Designing an antibody Fv against a mismatch-specific DNA glycosylase

The target is a mismatch-specific DNA glycosylase from Gammaproteobacteria: METLPDLLCDPMSVLSVGLNPSIPSVKAGFYFANPRNRFWKALNQCGFFKKNLTPSLDSCQYLLEQYQIGFTDLVKRPTPGCKELRADDYRTGSNRLQILVNDIRPQAVWFHGKLTCQKYLQYGSENKHSVNWGLQSWAINNQPVYVTPNPSPANAAFSLTTISDSYADLLNRLCISSKC

The starting Fv, numbered sequentially along each chain, is: VH: QVQLQQSDAELVKPGASVKISCKASGYDYDYPFMHWVKQKPEQGLEWIGYIELSNGLTKYNEKFKGKATLTADKSSSTAYMQLNSLTSEDSAVYFCKMRPLYYWGQGTTLTVSS VL: DIVMTQSQKFMSTSLGNRVSVTCKASQNIKNNLAWFQQKPGQSPKTLIYSASTRASGVPDRFTGSGSGTDFTLTINNVQSEDLAEYFCQQEFQLPLTFGGGTKLEIK

Backbone model:
Amino acid sequence: METLPDLLCDPMSVLSVGLNPSIPSVKAGFYFANPRNRFWKALNQCGFFKKNLTPSLDSCQYLLEQYQIGFTDLVKRPTPGCKELRADDYRTGSNRLQILVNDIRPQAVWFHGKLTCQKYLQYGSENKHSVNWGLQSWAINNQPVYVTPNPSPANAAFSLTTISDSYADLLNRLCISSKC
Amino acid sequence: QVQLQQSDAELVKPGASVKISCKASGYDYDYPFMHWVKQKPEQGLEWIGYIELSNGLTKYNEKFKGKATLTADKSSSTAYMQLNSLTSEDSAVYFCKMRPLYYWGQGTTLTVSS
Amino acid sequence: DIVMTQSQKFMSTSLGNRVSVTCKASQNIKNNLAWFQQKPGQSPKTLIYSASTRASGVPDRFTGSGSGTDFTLTINNVQSEDLAEYFCQQEFQLPLTFGGGTKLEIK
Repeated sequence: METLPDLLCDPMSVLSVGLNPSIPSVKAGFYFANPRNRFWKALNQCGFFKKNLTPSLDSCQYLLEQYQIGFTDLVKRPTPGCKELRADDYRTGSNRLQILVNDIRPQAVWFHGKLTCQKYLQYGSENKHSVNWGLQSWAINNQPVYVTPNPSPANAAFSLTTISDSYADLLNRLCISSKC
Repeated sequence: QVQLQQSDAELVKPGASVKISCKASGYDYDYPFMHWVKQKPEQGLEWIGYIELSNGLTKYNEKFKGKATLTADKSSSTAYMQLNSLTSEDSAVYFCKMRPLYYWGQGTTLTVSS
Repeated sequence: DIVMTQSQKFMSTSLGNRVSVTCKASQNIKNNLAWFQQKPGQSPKTLIYSASTRASGVPDRFTGSGSGTDFTLTINNVQSEDLAEYFCQQEFQLPLTFGGGTKLEIK
């Protein structure tokens, strides 16, 4: 099955790491394209960007080109839901992500959901860190790591406002300016 | 081992164009970024731009927009830099440099002389 | 644009000595700094990236330190083959920019 390509740049201010692509996103050809996914709504609501970002490949490329926000997933295999991910998916994906992060050396790593980060630590790292919301007390390649609620519609525990506030906090810290 | 082989030195007249190549071999990673750097004696080093070899994505230093055009042939892992409307100010050594792992090509000397 | 300044254009030392090459960024670049060496007539060779990580094959007498705006390349036990020019480069944001270089001579 086809999957979403990684969207990368050099240098990279932050690498966005989803759990895995949804089937709608693969069909649409861009990240977080499921109409019920809250990623784009949360970004727009957080007030960081000066323009409204319509869900599209053009908006992904705008974030990549103007803010050096790259995109990947922990697991590249698309599924209808996370329940269909197996240990082998996490192992293969975490090893791939570890290599990618060491090669690209993003200035920050942004995990969507605690599960995404926890699985990466379990299979792709020798470090056994606890995972908290927001900025982590530990680092990847001496760069900050952020964990925000998964914007997936399957994550009913978090409101759009909570997700949006977490994005504002992250982006303002990273953006220590697009001009820094 | 990773190697970046650049095309031979060029001697050209003002107003002409030149295309410098950089062929990458011996690497095993999916997303190489090929950077181009200009070096003039006594003026140091200037970053021109990069191209991502797998998808052709480019970024340019504004100073070189219109002067330099970056392209790539991913089947041959070769990056190209075309320099247009050449003047004596374009006489320099041009290097390709690949990320990750920070490998440099051997350099291509361009001499623009009437 | 981020200006990278190497205040010492020339340095001279003797074999076995310790020398420090400095580089200052016009703004905070965190640890996003590389050092490279260019011997006469040769292409640059990367010594250090991420401020303090040695590239493969680089002798451990080369060490990088600093973060934020002030960075130092230290060469311990200087050898005759260390005759070169040393450049810093910020890799924090585009356009990427280089220091003016420091030429090291060995007496």

All structures and binding outcomes here are computed predictions, and none has been measured in an assay.

1. Following heavy-chain Y29R and light-chain K30R, the complex is predicted to be more stable. In CDR-H1, Y29 only grazes the target's helical residue D103, whereas R29 packs against it and forms a salt bridge. In CDR-L1, K30 brushes target Q143, while R30 hydrogen-bonds to the backbone of target Q107. Heavy-chain Y31 also moves its hydrogen bond from target D6 to D103 and gains packing on D103 and I104. Either arginine could account for the gain, and both are carried forward in the new parent.

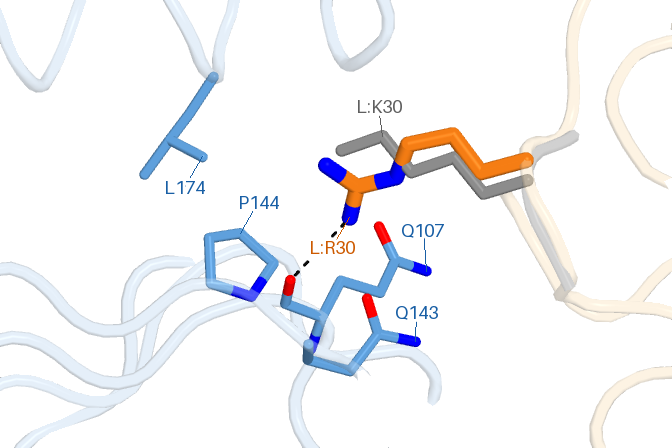
Light-chain K30R near target Q107 and Q143, with the old side chain gray, the new one orange and target residues blue. Each close-up shows one of several predicted models, with close polar atoms joined by dashes; the text follows the consensus of the predictions, so the two can differ.

2. The mutant with heavy-chain H35Y and light-chain F92T is judged strongly detrimental to predicted binding. In the parent, H35 hydrogen-bonds to D10 in a target loop, and F92 in CDR-L3 packs on target Q107 while bonding to it through its own backbone. The mutant cannot be placed reliably. Tyrosine may be too bulky beside D10, or threonine too small to cover Q107. The parent stays.

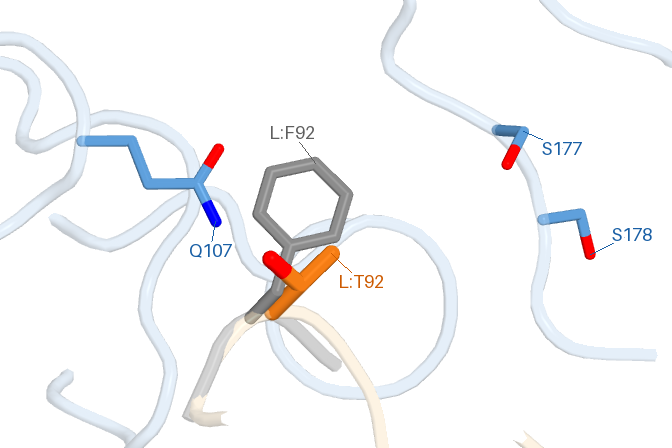
Light-chain F92T with target Q107, S177 and S178.

3. For heavy-chain R99S with light-chain L94V, the model gives severely impaired binding. The parent's R99, in CDR-H3, packs on target D10, forms a salt bridge with it and hydrogen-bonds to the backbone of target I104. L94 rests on target P11. No dependable complex emerges. Serine lacks arginine's reach and charge, which seems a greater loss than shortening leucine, though the two are not separated here.

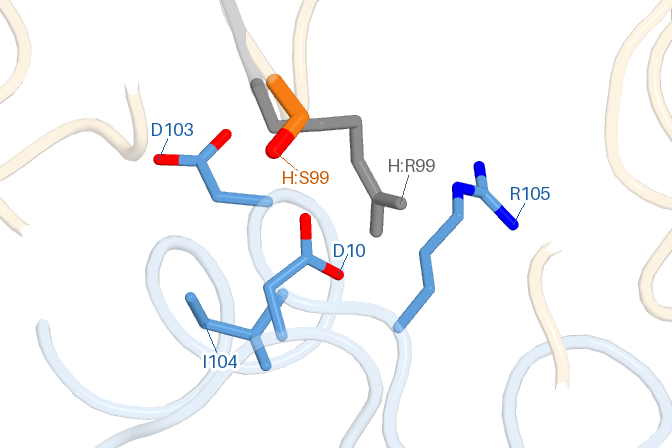
Heavy-chain R99S laid onto the parent's pose, near target D10 and I104.

4. Heavy-chain R29G and F33Y bring a large predicted loss of affinity. Glycine gives up the salt bridge and packing with target D103, and heavy-chain Y31 loses its hydrogen bond to that residue. F33 lies against target L8, C9, D10 and I104; Y33 keeps all but L8, perhaps because its hydroxyl suits this largely nonpolar patch poorly. New backbone hydrogen bonds, from heavy-chain D30 and to target R105, do not make up the difference.

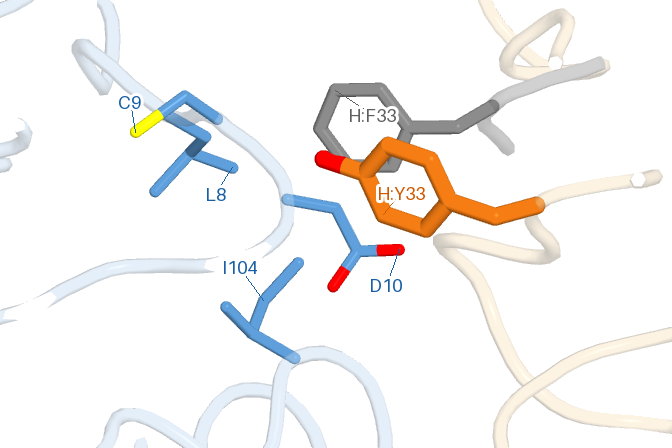
Heavy-chain F33Y with target L8, C9, D10 and I104.

5. With heavy-chain R29L and light-chain L94H, the complex is predicted to be about equally stable. L29 still packs on target D103 but cannot form a salt bridge. H94 keeps the contact with target P11, hydrogen-bonds to the backbone of D10 and engages Q68. Elsewhere, heavy-chain D30 and Y31 gain backbone bonds to D103, while Y31's earlier bond to it and heavy-chain R99's bond to I104 disappear. Gains and losses may cancel, so the salt bridge at position 29 appears replaceable. Neither mutation is kept.

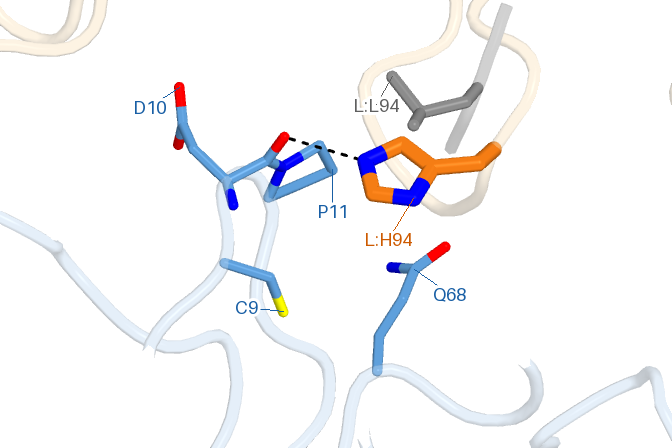
Light-chain L94H with target D10, P11 and Q68.

6. The predicted verdict on heavy-chain Y50I with light-chain R30Y is highly unfavorable. In the parent, Y50 in CDR-H2 packs on target D10 and hydrogen-bonds to its backbone, while R30 bonds to the backbone of target Q107. The mutant has no convincing placement. Isoleucine has no hydroxyl to offer, and tyrosine is a stiff substitute for arginine, so either backbone contact may be the costly one.

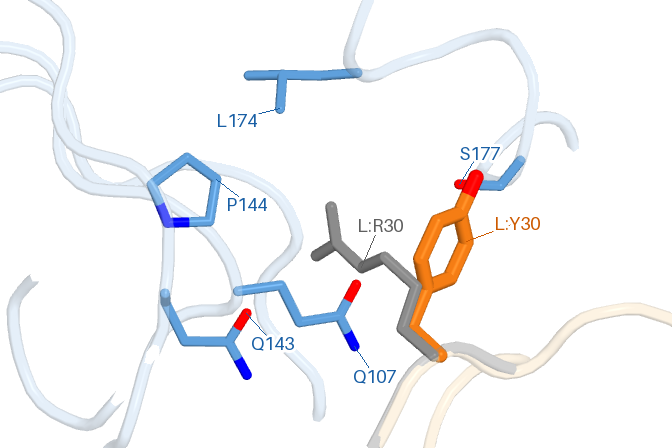
Light-chain R30Y laid onto the parent's pose, near target Q107, Q143 and P144.

7. Heavy-chain F33D with light-chain F92L gives much weaker modelled binding. The parent's F33 covers target L8, C9, D10 and I104, and its F92 covers Q107. With both rings gone, the binding geometry is uncertain. Aspartate would put a negative charge beside D10 and among hydrophobic side chains, a plausible cause, although leucine may also be a poor replacement at position 92.

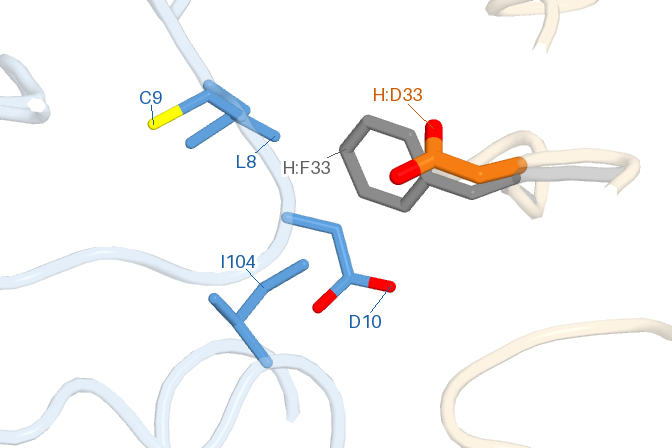
Heavy-chain F33D laid onto the parent's pose, near target L8, C9, D10 and I104.

8. For heavy-chain R99N and light-chain F92Q, the predicted outcome is a steep drop in affinity. Again the model finds no reliable arrangement. Asparagine can make hydrogen bonds, but it is short and neutral and cannot reproduce R99's salt bridge with target D10. Glutamine retains the backbone that bonds to target Q107, but not the flat ring that packs against it.

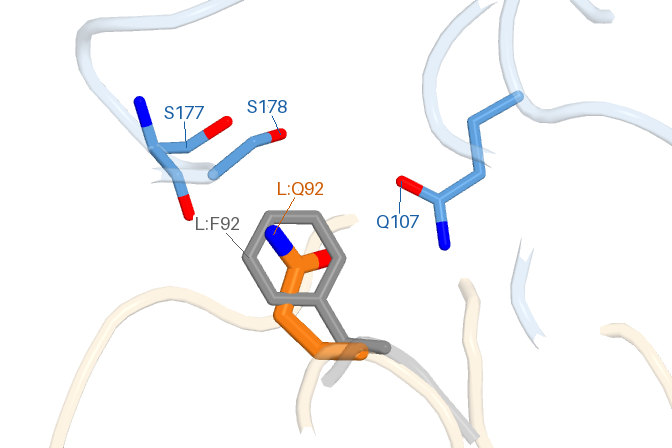
Light-chain F92Q laid onto the parent's pose, near target Q107, S177 and S178.

9. After heavy-chain H35R and L57W, predicted stability is essentially unchanged. R35 turns the hydrogen bond with target D10 into a salt bridge. Position 57 remains peripheral: leucine grazes target Q61, and tryptophan grazes Q61 and L64. The light chain gains hydrogen bonds to target N142 and R105, but heavy-chain Y31 loses its packing on L8 and L100 and its bond to D103. A new salt bridge need not help when neighboring contacts give way, and the parent is retained.

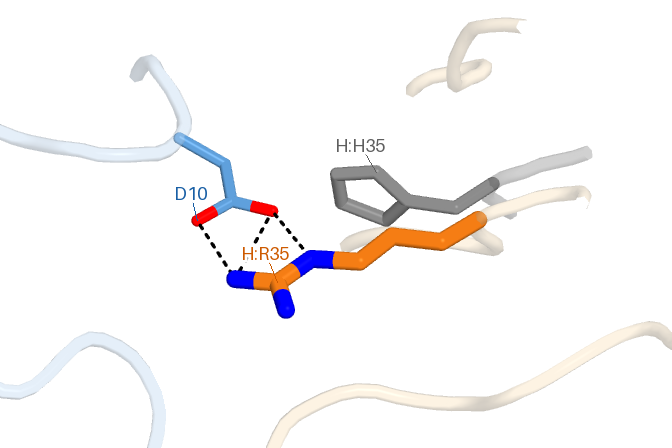
Heavy-chain H35R with target D10.

10. The mutant carrying heavy-chain R99M and light-chain Q93V is predicted to bind far worse. It yields no trustworthy structure of the complex. Methionine keeps much of arginine's length but has no charge to pair with target D10. Since the parent's Q93 makes only glancing contact with target P11 and K179, the missing charge is the likelier explanation.

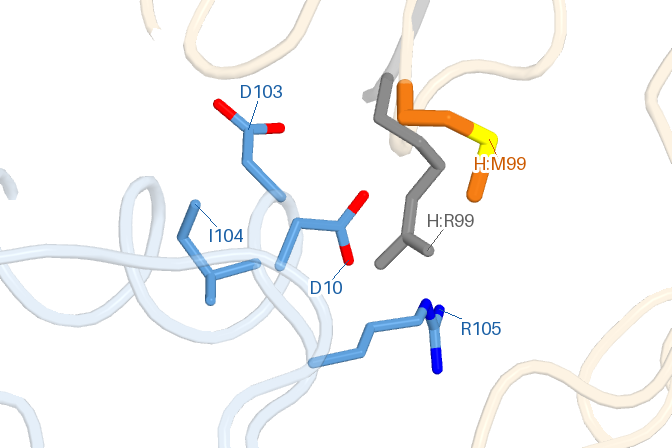
Heavy-chain R99M laid onto the parent's pose, near target D10 and I104.

11. With heavy-chain R29Y and light-chain S50E, the model reports greatly impaired binding. The complex is poorly defined. Restoring tyrosine removes the salt bridge with target D103, yet the starting design has a defined interface with that same tyrosine. Suspicion therefore falls partly on position 50 in CDR-L2, where serine just reaches target R105. Glutamate might seem a natural partner for that arginine, but there may be too little room for it.

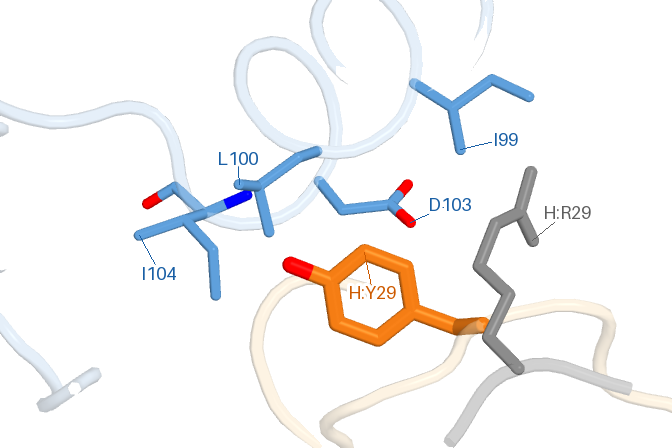
Heavy-chain R29Y laid onto the parent's pose, near target I99, L100, D103 and I104.

12. Heavy-chain R29K and light-chain S50L lead to a major loss of predicted affinity. No credible placement is found, even though lysine preserves the positive charge facing target D103. Leucine at position 29 was accommodated in mutant 5, which points toward S50L. As in mutant 11, a larger side chain beside target R105 may crowd the interface, though the parent's faint contact there does not establish this.

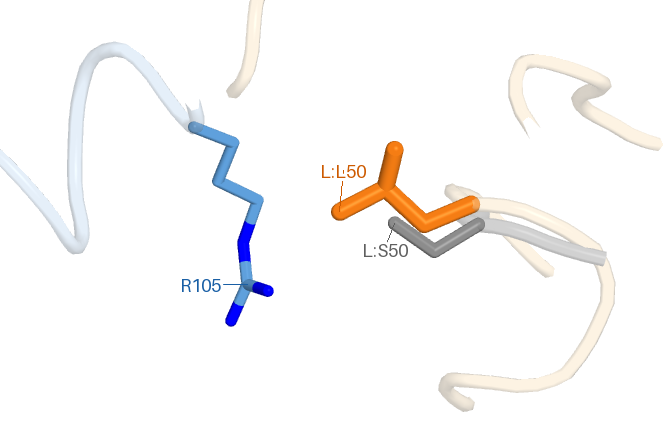
Light-chain S50L laid onto the parent's pose, near target R105.

13. Following heavy-chain R99Y and P100A, the modelled complex is far less stable. In the parent, these adjacent CDR-H3 residues meet target D10 and I104 through the arginine, and D103 through the proline. The mutant has no well-defined binding mode. Tyrosine cannot balance D10's charge, and alanine may loosen a loop that proline constrains.

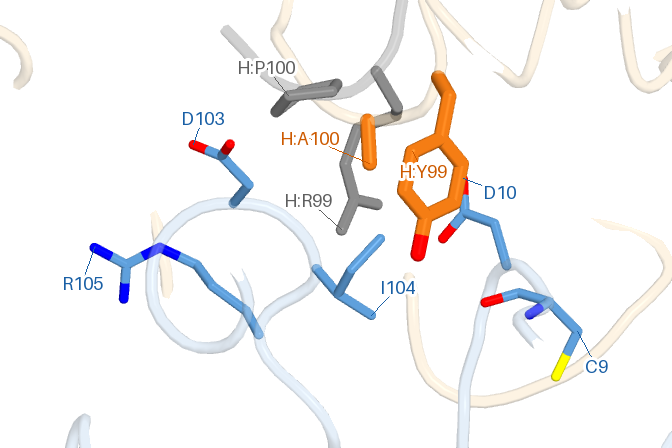
Heavy-chain R99Y and P100A laid onto the parent's pose, near target D10, D103 and I104.

14. The combination of heavy-chain R99S and light-chain Y49F is judged very damaging to predicted binding. The antibody shifts on the target, and neither new residue holds a consistent contact. R99's links to target D10 and I104 are gone, as is the packing of framework residue Y49 on target R105. Y49F removes only a hydroxyl, so R99S is the more probable cause.

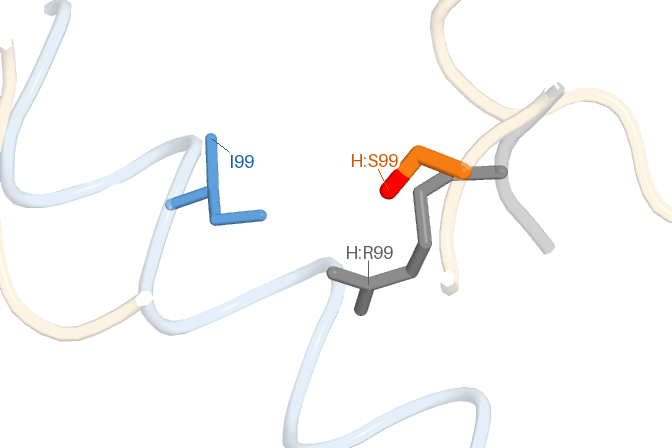
Heavy-chain R99S with the parent laid onto the new pose, near target I99.

15. For light-chain N31D with F92W, the model gives improved binding. In CDR-L1, N31 hydrogen-bonds to target Q143, whereas D31 forms a salt bridge with R105 in a target loop. W92 preserves the backbone bond and packing with target Q107, using a broader ring. Light-chain R30 now packs on Q107 too, and heavy-chain L57 settles against target C9 and E65, while light-chain Y49 loses its packing on R105. Charge pairing and aromatic coverage may both contribute. Both mutations enter the new parent.

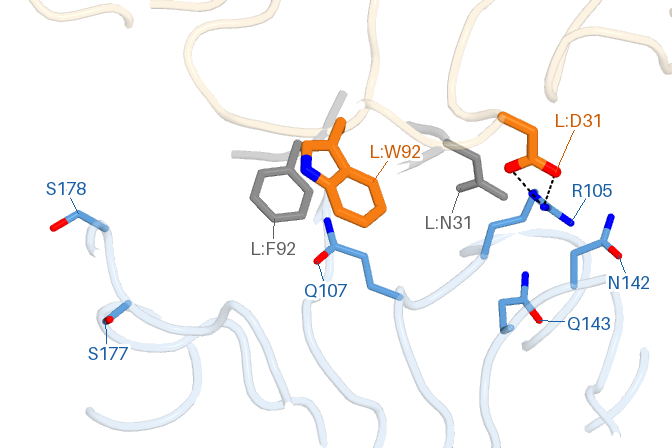
Light-chain F92W and N31D with target R105, Q107 and Q143.

16. Heavy-chain P100Y and light-chain D31E cause a sharp fall in predicted affinity. The antibody changes position. Where P100 packs on target D103, Y100 only skims residues N102 to R105. E31 keeps the negative charge but has no lasting target contact, so the salt bridge with R105 is lost. Heavy-chain R29 and Y31 also lose contacts with the target helix, and new light-chain hydrogen bonds to L174, Q107 and R105 do not compensate. The bulky ring, the longer acid or both may disturb the fit.

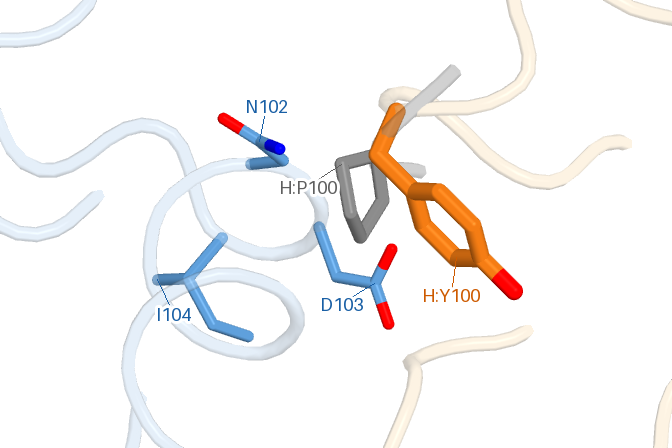
Heavy-chain P100Y with the parent laid onto the new pose, near target N102, D103 and I104.

17. With heavy-chain R99S and light-chain R30L, the complex is expected to be much less stable. The model cannot position this mutant with confidence. Serine again forfeits the salt bridge and packing with target D10. Leucine might imitate R30's packing on target Q107, but its side chain cannot donate the hydrogen bond to that backbone. The parent stays.

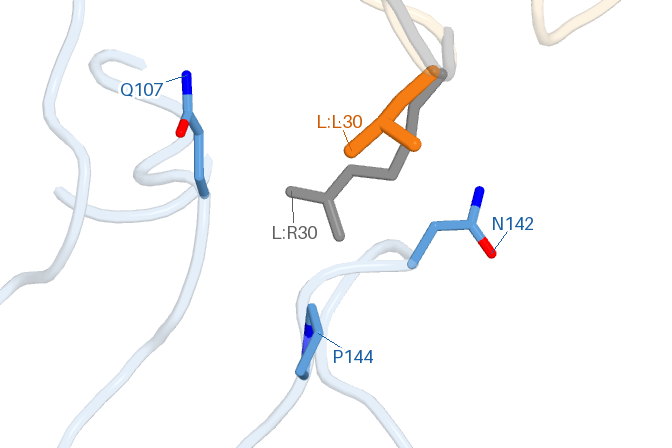
Light-chain R30L laid onto the parent's pose, near target Q107, N142 and P144.

The best design overall is mutant 15, which carries heavy-chain Y29R and light-chain K30R, N31D and F92W. It is predicted to bind better than the start, with a confidently modelled interface: VH: QVQLQQSDAELVKPGASVKISCKASGYDRDYPFMHWVKQKPEQGLEWIGYIELSNGLTKYNEKFKGKATLTADKSSSTAYMQLNSLTSEDSAVYFCKMRPLYYWGQGTTLTVSS VL: DIVMTQSQKFMSTSLGNRVSVTCKASQNIRDNLAWFQQKPGQSPKTLIYSASTRASGVPDRFTGSGSGTDFTLTINNVQSEDLAEYFCQQEWQLPLTFGGGTKLEIK

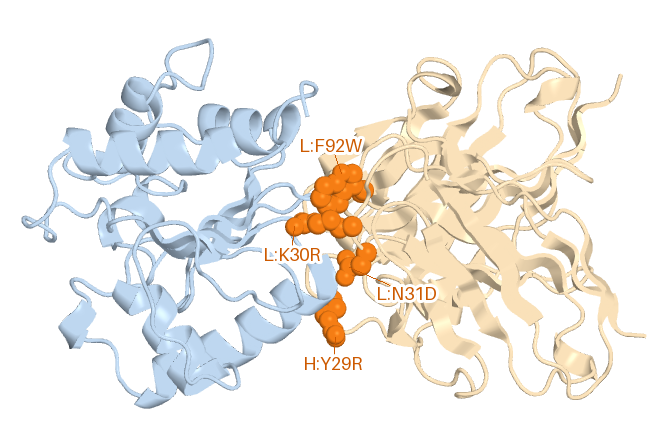
The final complex, with the target pale blue, the antibody pale orange and side chains that differ from the start as orange spheres.

Because the mutations came in pairs, preferences at single positions remain inferences. The predictions most consistently favor a long, positive side chain at heavy-chain 99, paired with target D10: every mutant lacking that arginine fares far worse. Around D10, they favor heavy-chain Y50 for the backbone hydrogen bond, histidine or arginine at 35, and phenylalanine at 33 against L8, C9 and I104.

At the target helix bearing D103, the favored heavy-chain residues are Y31, a compact P100 and R29, although leucine at 29 is tolerated alongside light-chain L94H. For target R105 and Q107, the light chain does best with a short acid at 31, a small serine at 50 (which hydrogen-bonds to R105 in the final model), arginine at 30 and an aromatic ring at 92. Heavy-chain L57 and K59 near target E65, and light-chain L94 on P11, complete the rim.

The predictions argue against removing the positive charge facing D10, placing an acid on the nonpolar patch beside it, enlarging light-chain 50 or heavy-chain 100, and giving up the ring over Q107.